Minibinder design against BolA-like protein 3

The starting design was an 89-residue helical minibinder that sat mainly against the N-terminal helix of its target, BolA-like protein 3 from Cucujiformia. All structures and binding effects described here were computed, not measured.

Target sequence: MTTIFRSFLTKLRQATIPTNYTKGILGKKLYCQQSPVTEEQISSILKQKYPLATNITVEDVSGGCGAMFNIFIETNDFKGLTVVKQHRNVYETLKEQIKNIHGLHVETRIPK

Starting binder sequence: SLSREQKRLIRRAMESGFPYEIYDEVPDEEEEEVEKLSEFMEDIVNLAINPNEKSEEIYEEKLKKYGITEELFEKASNKLIKHIKFLQQ

In silico complex, binder last:
């Protein structure tokens, strides 16, 4: 009996069910709590860390709340690093900002 | 079964914040273990999205293949669930 996997399936299903009650009453009047972290703050820090990057893209995907960001970085500084190490390098660079956000998605690439 | 919209939400959670939270569960000196956990979680999420009568057997095989304990899987899965709930708010 594999109760942990079955529990995960149940939690996954329940967590993804739309809940219009909260959004209908509180969600429209509950705006996101604005985070001090911005796209420009993150972009500035990354440009300083990776000054020779060929591409740095930062996008707030939380509707302007500064809570969740997509980050794309293309730089030769990642040569010789595994993808895990590349992502960790970015996370450590943004360690203080991450304390104030909920989520961060990082993609990294080595220029060809 | 899960709707198309539910599947999209799960995939967005896997792409947006979950990889960062996995790093907290594995010490720095165990980078191979982080890669194994990340691949394992992708496989298990894909299995959960389209479950079948062999899903539990496949789950057990994946635990052995990647060397993942159920304790570690539970910690990682709870972080994923938390992240999904955040995306809905």
């Amino acid at each position: 009996m594999t109760t942990i996997f079955r529990s995960f399936l149940t939690k996954l299903r329940q967590a993804t069910i739309p809940t219009n009650y909260t959004k209908g009453i509180l969600g429209k009047k509950l705006y996101c709590q604005q985070s001090p972290v911005t796209e420009e703050q993150i972009s500035s820090i990354l440009k300083q860390k990776y000054p020779l990057a060929t591409n740095i893209t930062v996008e707030d995907v939380s509707g302007g709340c500064g809570a969740m960001f997509n980050i794309f970085i293309e730089t030769n500084d990642f040569k010789g690093l595994t993808v895990v190490k590349q992502h960790r390098n970015v996370y450590e660079t943004l360690k203080e900002q991450i304390k104030n956000i909920h989520g961060l998605h990082v993609e990294t690439r080595i220029p060809k | 079964s899960l709707s198309r919209e539910q599947k999209r939400l799960i995939r967005r959670a896997m792409e947006s914040g979950f990889p960062y939270e996995i790093y907290d569960e594995v010490p720095d000196e165990e980078e191979e273990e982080v890669e194994k956990l990340s691949e394992f979680m992708e496989d298990i999420v894909n299995l959960a999205i389209n479950p079948n009568e062999k899903s539990e057997e496949i789950y057990e095989e994946k635990l052995k293949k990647y060397g993942i304990t159920e304790e570690l899987f539970e910690k990682a899965s709870n972080k994923l669930i938390k992240h999904i709930k955040f995306l809905q708010q």

Binder I44, L47, A48, Y59, F73, S77 and L80 formed a largely hydrophobic cradle for target F5 and F8. Further along that target helix, binder I10, I81 and I84 covered target L12, A15 and T16, and binder Q88 hydrogen-bonded to the backbone of target A15 and I17. On a second patch, binder Y20 and Y23 rested on target Y91 and V84, while binder D28 and E31 formed salt bridges with target R88 and K85. Each variant was built on the best design so far, called the incumbent, and compared with it. Edits always name binder residues.

Variant 1. The S77L form of the binder was predicted to grip the target less tightly. S77, in helix 5, had lain against target F8, and with leucine there the complex could not be placed reliably. Leucine normally suits an aromatic neighbor, so its branched shape may have fitted this part of the cradle poorly, although no contacts were available to confirm that. The edit was dropped.

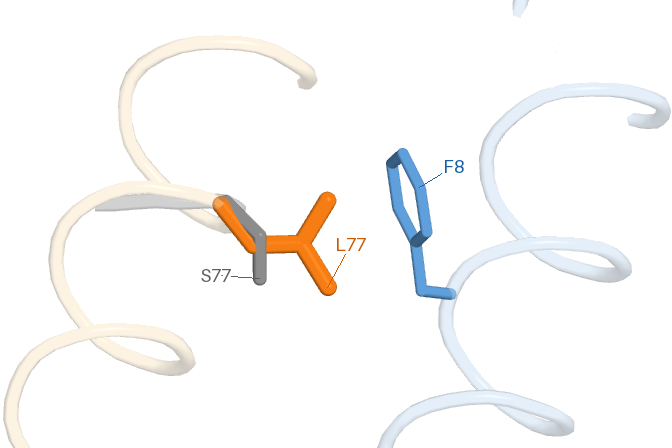
S77L beside target F8, with the old side chain in gray, the new one in orange and target residues in blue. In every panel, a dashed line is a polar contact in that particular model; the text follows the consensus of the predictions, so the two can differ.

Variant 2. Against the target, S16L performed on par with the incumbent in the prediction. The serine, in the loop before helix 2, had only grazed target L104 and H105, whereas leucine packed on target V61 and M68. Binder Y23 and E31 also gained hydrogen bonds to target H87 and T82, respectively. The added contacts brought no clear advantage, and S16 stayed.

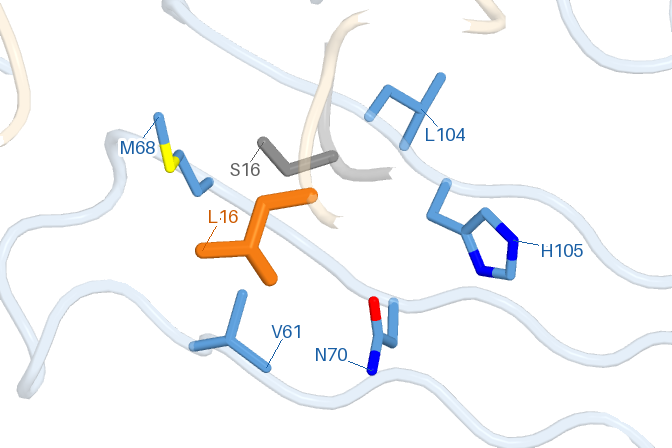
S16L with target V61, M68, L104 and H105.

Variant 3. When E35M was applied, modelled binding was essentially unchanged. The glutamate in helix 3 had hardly reached target T82. Methionine settled on target V84, a reasonable hydrophobic pairing, and binder F86 picked up target A67. These contacts may have been too peripheral to matter, and the edit was not kept.

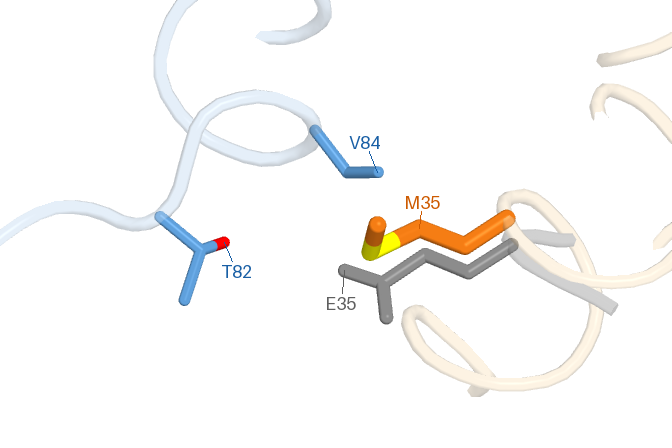
E35M with target T82 and V84.

Variant 4. The computed affinity of E60T stayed about level with the incumbent's. E60, in helix 4, had no lasting contact with the target, and threonine only brushed target M1. The position seemed to contribute little with either side chain, so the incumbent stood.

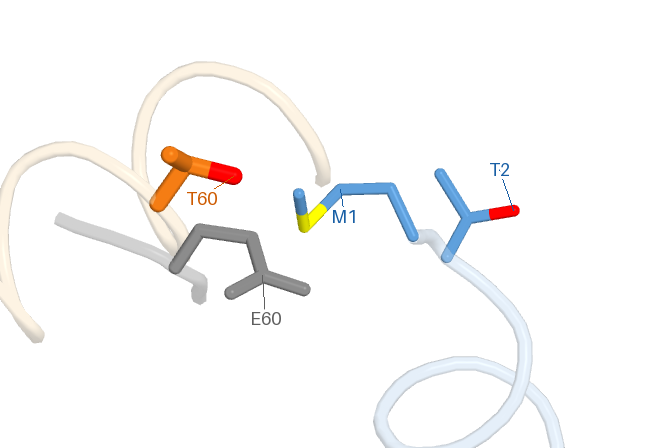
E60T near target M1 and T2.

Variant 5. With Y23I, E31V, S77M and F86W together, the binder was expected to bind much like the incumbent. I23 loosened the tyrosine's packing on target V84, V31 gave up the salt bridge to target K85, and binder E56 came off target F5. In exchange, M77 spread across target I4, F8 and K11, and W86 added packing on target A67 and a hydrogen bond to target H102. Gains and losses may have cancelled. Position 77 could evidently hold a larger residue in this combination, perhaps because methionine is more flexible than leucine. None of the edits was carried forward.

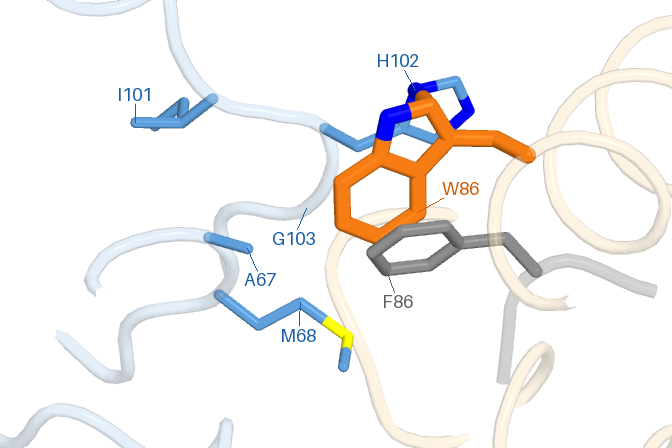
F86W with target A67, M68 and H102.

Variant 6. For Q88N, predicted binding improved on the incumbent. At the end of helix 5, asparagine kept the glutamine's hydrogen bonds to the backbone of target A15 and I17, and its own backbone bonded to target T19. Binder I81 traded target A15 for target F8, and binder I84 left target T16. The shorter amide may have held the end of the target helix with less freedom to move. This variant became the incumbent.

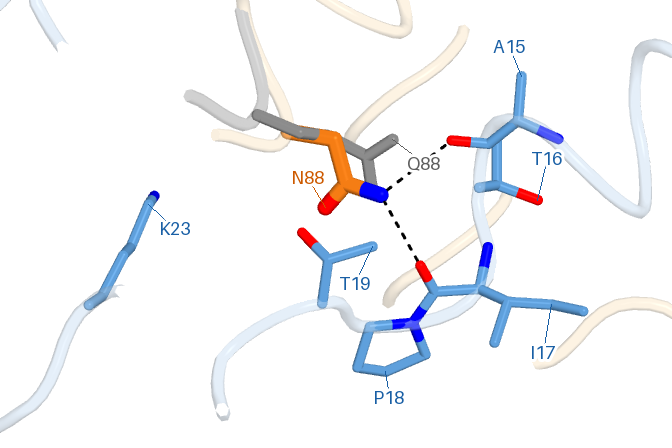
Q88N with target A15, T16, I17, P18 and T19.

Variant 7. The form carrying G17P, D28E, H83R and L87M was predicted to grip the target far more tightly. At the start of helix 2, glycine had scarcely met target G103 and L104, while proline packed on both and on target I98. Proline suits the first turn of a helix and may have stiffened it. In helix 5, H83 and L87 had both rested on target M68. R83 instead hydrogen-bonded to the backbone of target I98 and I101, and M87 packed on target H102. In the loop after helix 2, E28 lay against target R88 without the aspartate's salt bridge. Binder S16 and Y20 also gained hydrogen bonds to the backbone of target L104 and V106, respectively, and Y20 packed on target H87. The binder thus engaged the target's C-terminal strand and the loop before it more fully, though no single edit could be credited. All four were carried into the new incumbent.

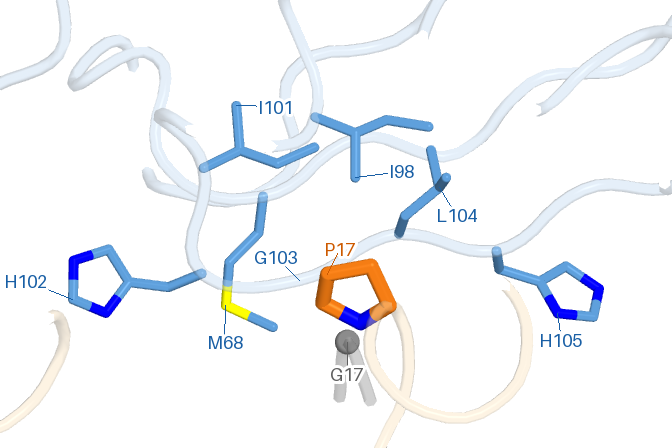
G17P with target I98, G103, L104 and H105.

Variant 8. Against the target, E31D was computed to perform far worse than the incumbent. E31, in helix 3, had hydrogen-bonded to target T82, packed on target T82 and V84, and formed a salt bridge with target K85. Aspartate paired with target R88 instead, and the binder shifted. Binder S16 lost its bond to target L104 and binder P17 left target I98 and G103, while new contacts formed with target H105 and H87. Glutamate's extra reach probably mattered in this incumbent's pose, even though valine had been tolerated among the edits of variant 5. E31 was retained.

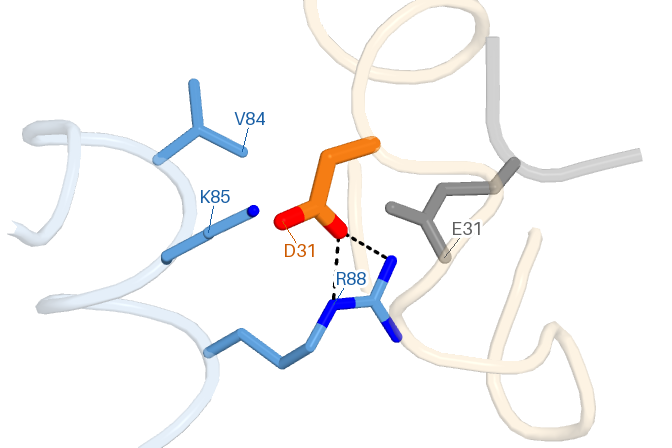
E31D with target V84, K85 and R88, the old binder superimposed on the new pose.

Variant 9. When D24I, E28W, Y59E and E74L were applied, predicted binding weakened greatly. No dependable pose emerged, so only the old contacts offered clues. D24, in helix 2, had a hydrogen bond to target Y91 and a salt bridge to target K95, neither of which an isoleucine side chain can make. Y59E put a charge where a ring in helix 4 had covered target F5. E28 had rested on target R88, and E74 had barely reached target I4. D24I and Y59E were plausible causes, but neither was tested alone. The set was discarded.

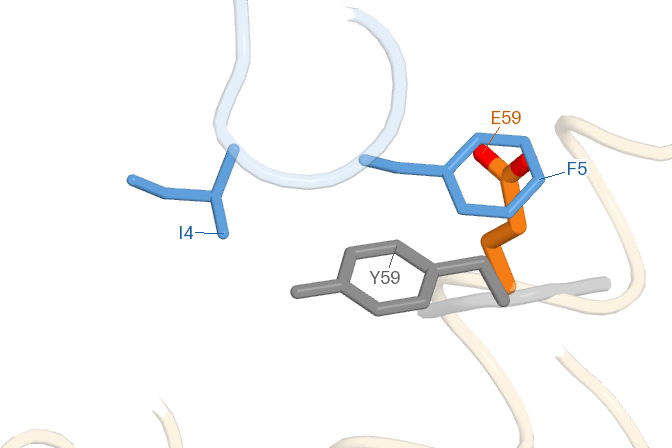
Y59E with target I4 and F5, the variant superimposed on the earlier design's pose.

Variant 10. With V26N, E56Q, F73Y and F86R, computed affinity sank far below the incumbent's. The model gave no trustworthy placement. E56Q removed the charge that had paired with target R6, and F73Y added a hydroxyl to a ring packed on target I4 and F8. F86R replaced the aromatic cover over target N100, I101 and H102 with a flexible cation. Loop residue V26 had bonded to target R88 through its backbone, which asparagine could in principle also do. The edits' separate effects were unknown, and none was kept.

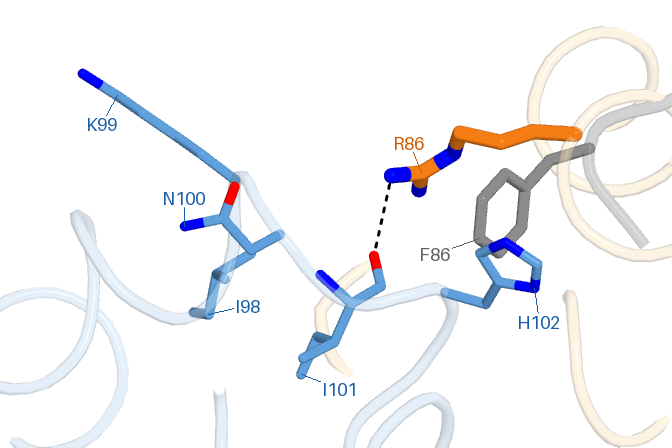
F86R with target N100, I101 and H102.

Variant 11. With S16Q, Y23H, V34E and I44Y, the binder was expected to bind far more loosely. Its position on the target was left unresolved. S16 had bonded to the backbone of target L104, and Y23 had stretched across target V84, H87, R88 and Y91, a surface that histidine would probably cover less well. In helix 3, tyrosine may have crowded the spot where I44 met target F5 and F8, while V34 had only skimmed target V84 and R88. The incumbent remained.

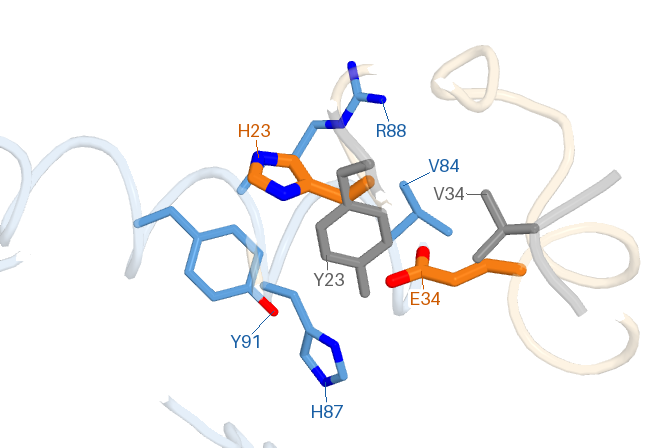
Y23H and V34E with target V84, H87, R88 and Y91.

Variant 12. For Q6R, L9W, Y20W and V26A, modelled binding deteriorated sharply. No reliable complex was obtained. In helix 1, Q6 and L9 had both lain on target T16, with Q6 also hydrogen-bonding to it, and bulkier residues may not have fitted. Y20 had nestled among target H87, Y91, L104 and V106 and bonded to the backbone of the last, an arrangement tryptophan would be unlikely to reproduce. V26A trimmed the residue whose backbone met target R88. The loss could not be assigned to one edit, and all were dropped.

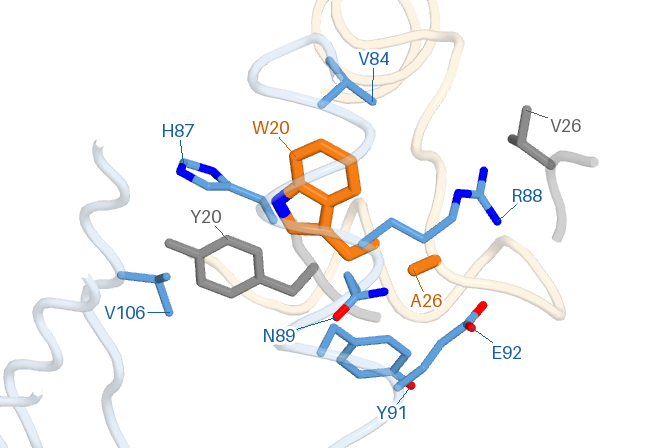
Y20W and V26A with target H87, R88, Y91 and V106, the variant superimposed on the earlier design's pose.

Variant 13. The E21L, E31Y, E56G and N88V form was predicted to hold the target far less tightly. L21 packed on target I98 where glutamate had met target Y91, and the other new residues made only glancing contact. Y31 lost the polar links to target T82 and K85, G56 those to target T3 and R6, and V88 those to the backbone of target A15 and I17. Binder Y20 also came away from target L104 and V106. Removing so much polar anchoring probably outweighed the additions, including a bond from binder R83 to the backbone of target H102. The incumbent was unchanged.

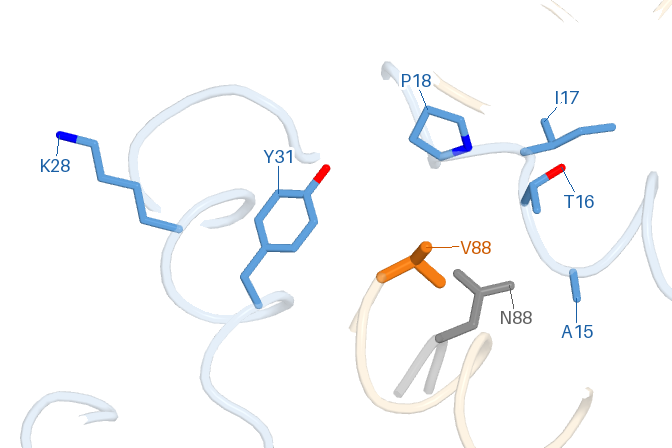
N88V with target A15, T16, I17, P18 and Y31.

Variant 14. R83F performed far worse than the incumbent in the prediction. Arginine had donated hydrogen bonds to the backbone of target I98 and I101, whereas phenylalanine merely brushed target H102. The binder moved, with S16 losing its bond to target L104 and P17 slipping off target I98 and G103. Since this edit came alone, it suggested that R83 anchored the pose by reaching backbone carbonyls at the end of a target helix, which a phenyl ring cannot hydrogen-bond to. R83 stayed.

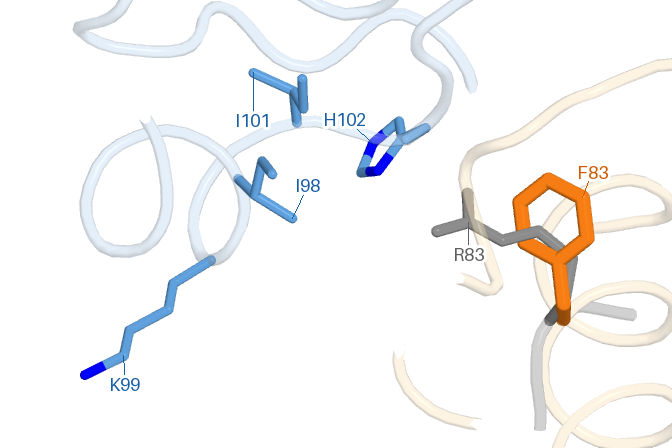
R83F with target I98, K99, I101 and H102.

Variant 15. When E21D, E31L, Y59F and F86L were applied, expected binding weakened markedly. D21 no longer reached target Y91, and L31 kept none of the glutamate's contacts. F59 still packed on target F5 and added target I4, but L86 left target N100, I101 and H102 for target M68. The pose changed, again pulling binder S16 and P17 from their partners. The similarity to variant 8 pointed to the loss of E31 as one possible contributor. The edits were not adopted.

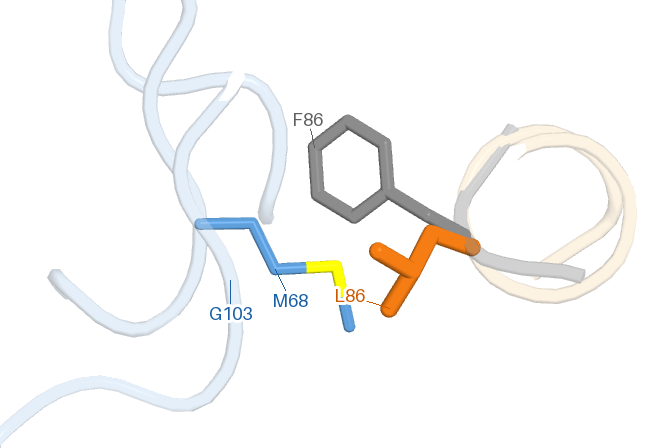
F86L with target M68 and G103, the old binder superimposed on the new pose.

Variant 16. The predicted affinity of R12E stayed roughly level with the incumbent's. Neither side chain at this helix 1 position touched the target consistently, which probably explained why reversing the charge mattered little. Binder P17 lost its packing on target G103 and L104 without an evident cost. The edit was not kept.

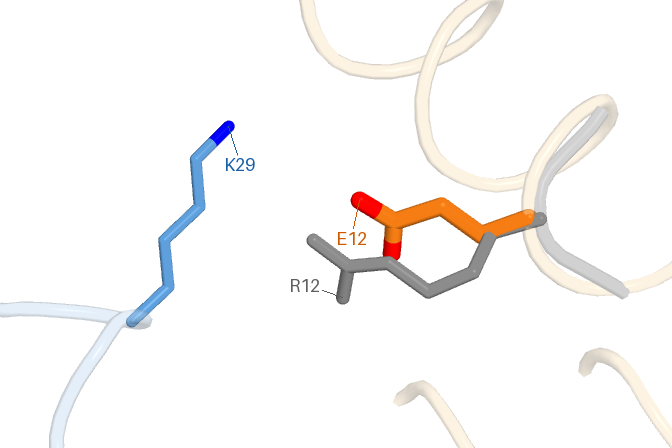
R12E near target K29.

The best design overall was variant 7, which carried G17P, D28E, H83R, L87M and the earlier Q88N. It was predicted to bind far better than the starting design, with a confidently modelled interface.

Final binder sequence: SLSREQKRLIRRAMESPFPYEIYDEVPEEEEEEVEKLSEFMEDIVNLAINPNEKSEEIYEEKLKKYGITEELFEKASNKLIKRIKFMNQ

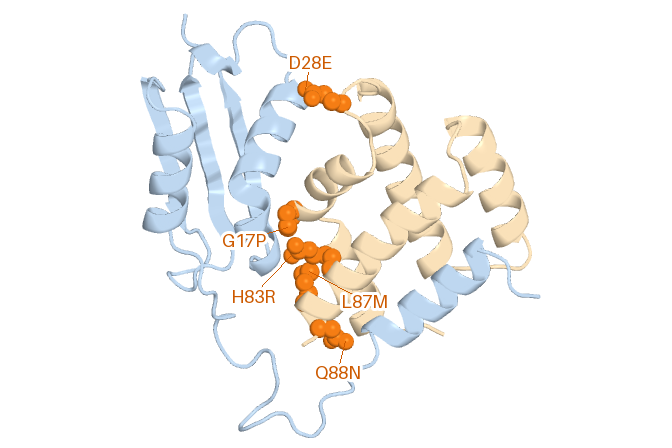
The whole final complex, with the target in pale blue, the binder in pale orange and side chains that differ from the start as orange spheres.

For this target, the predictions favored a binder that held two surfaces together. On the N-terminal helix, target F5 and F8 were cradled by binder I44, L47, Y59, F73 and L80, with a small residue at binder 77. Polar anchors flanked the cradle: an acid at binder 56 for target R6, and a short amide at binder 88 for the backbone of target A15 and I17.

On the second surface, single edits most clearly supported arginine at binder 83 for the backbone of target I98 and I101, and glutamate at binder 31 for target T82 and K85. The favored model also placed binder S16 and P17 against target L104, tyrosines at binder 20 and 23 over target H87 and Y91, an acid at binder 24 facing target K95, and an aromatic ring at binder 86 on target H102. Support for these rested mostly on contacts and combined edits.

The predictions argued against leucine at binder 77, shortening E31, and replacing polar anchors with hydrophobic side chains. Extra hydrophobic contact from binder 16 or 35 brought no computed gain in the starting design, and binder 12 and 60 appeared indifferent to the changes tried.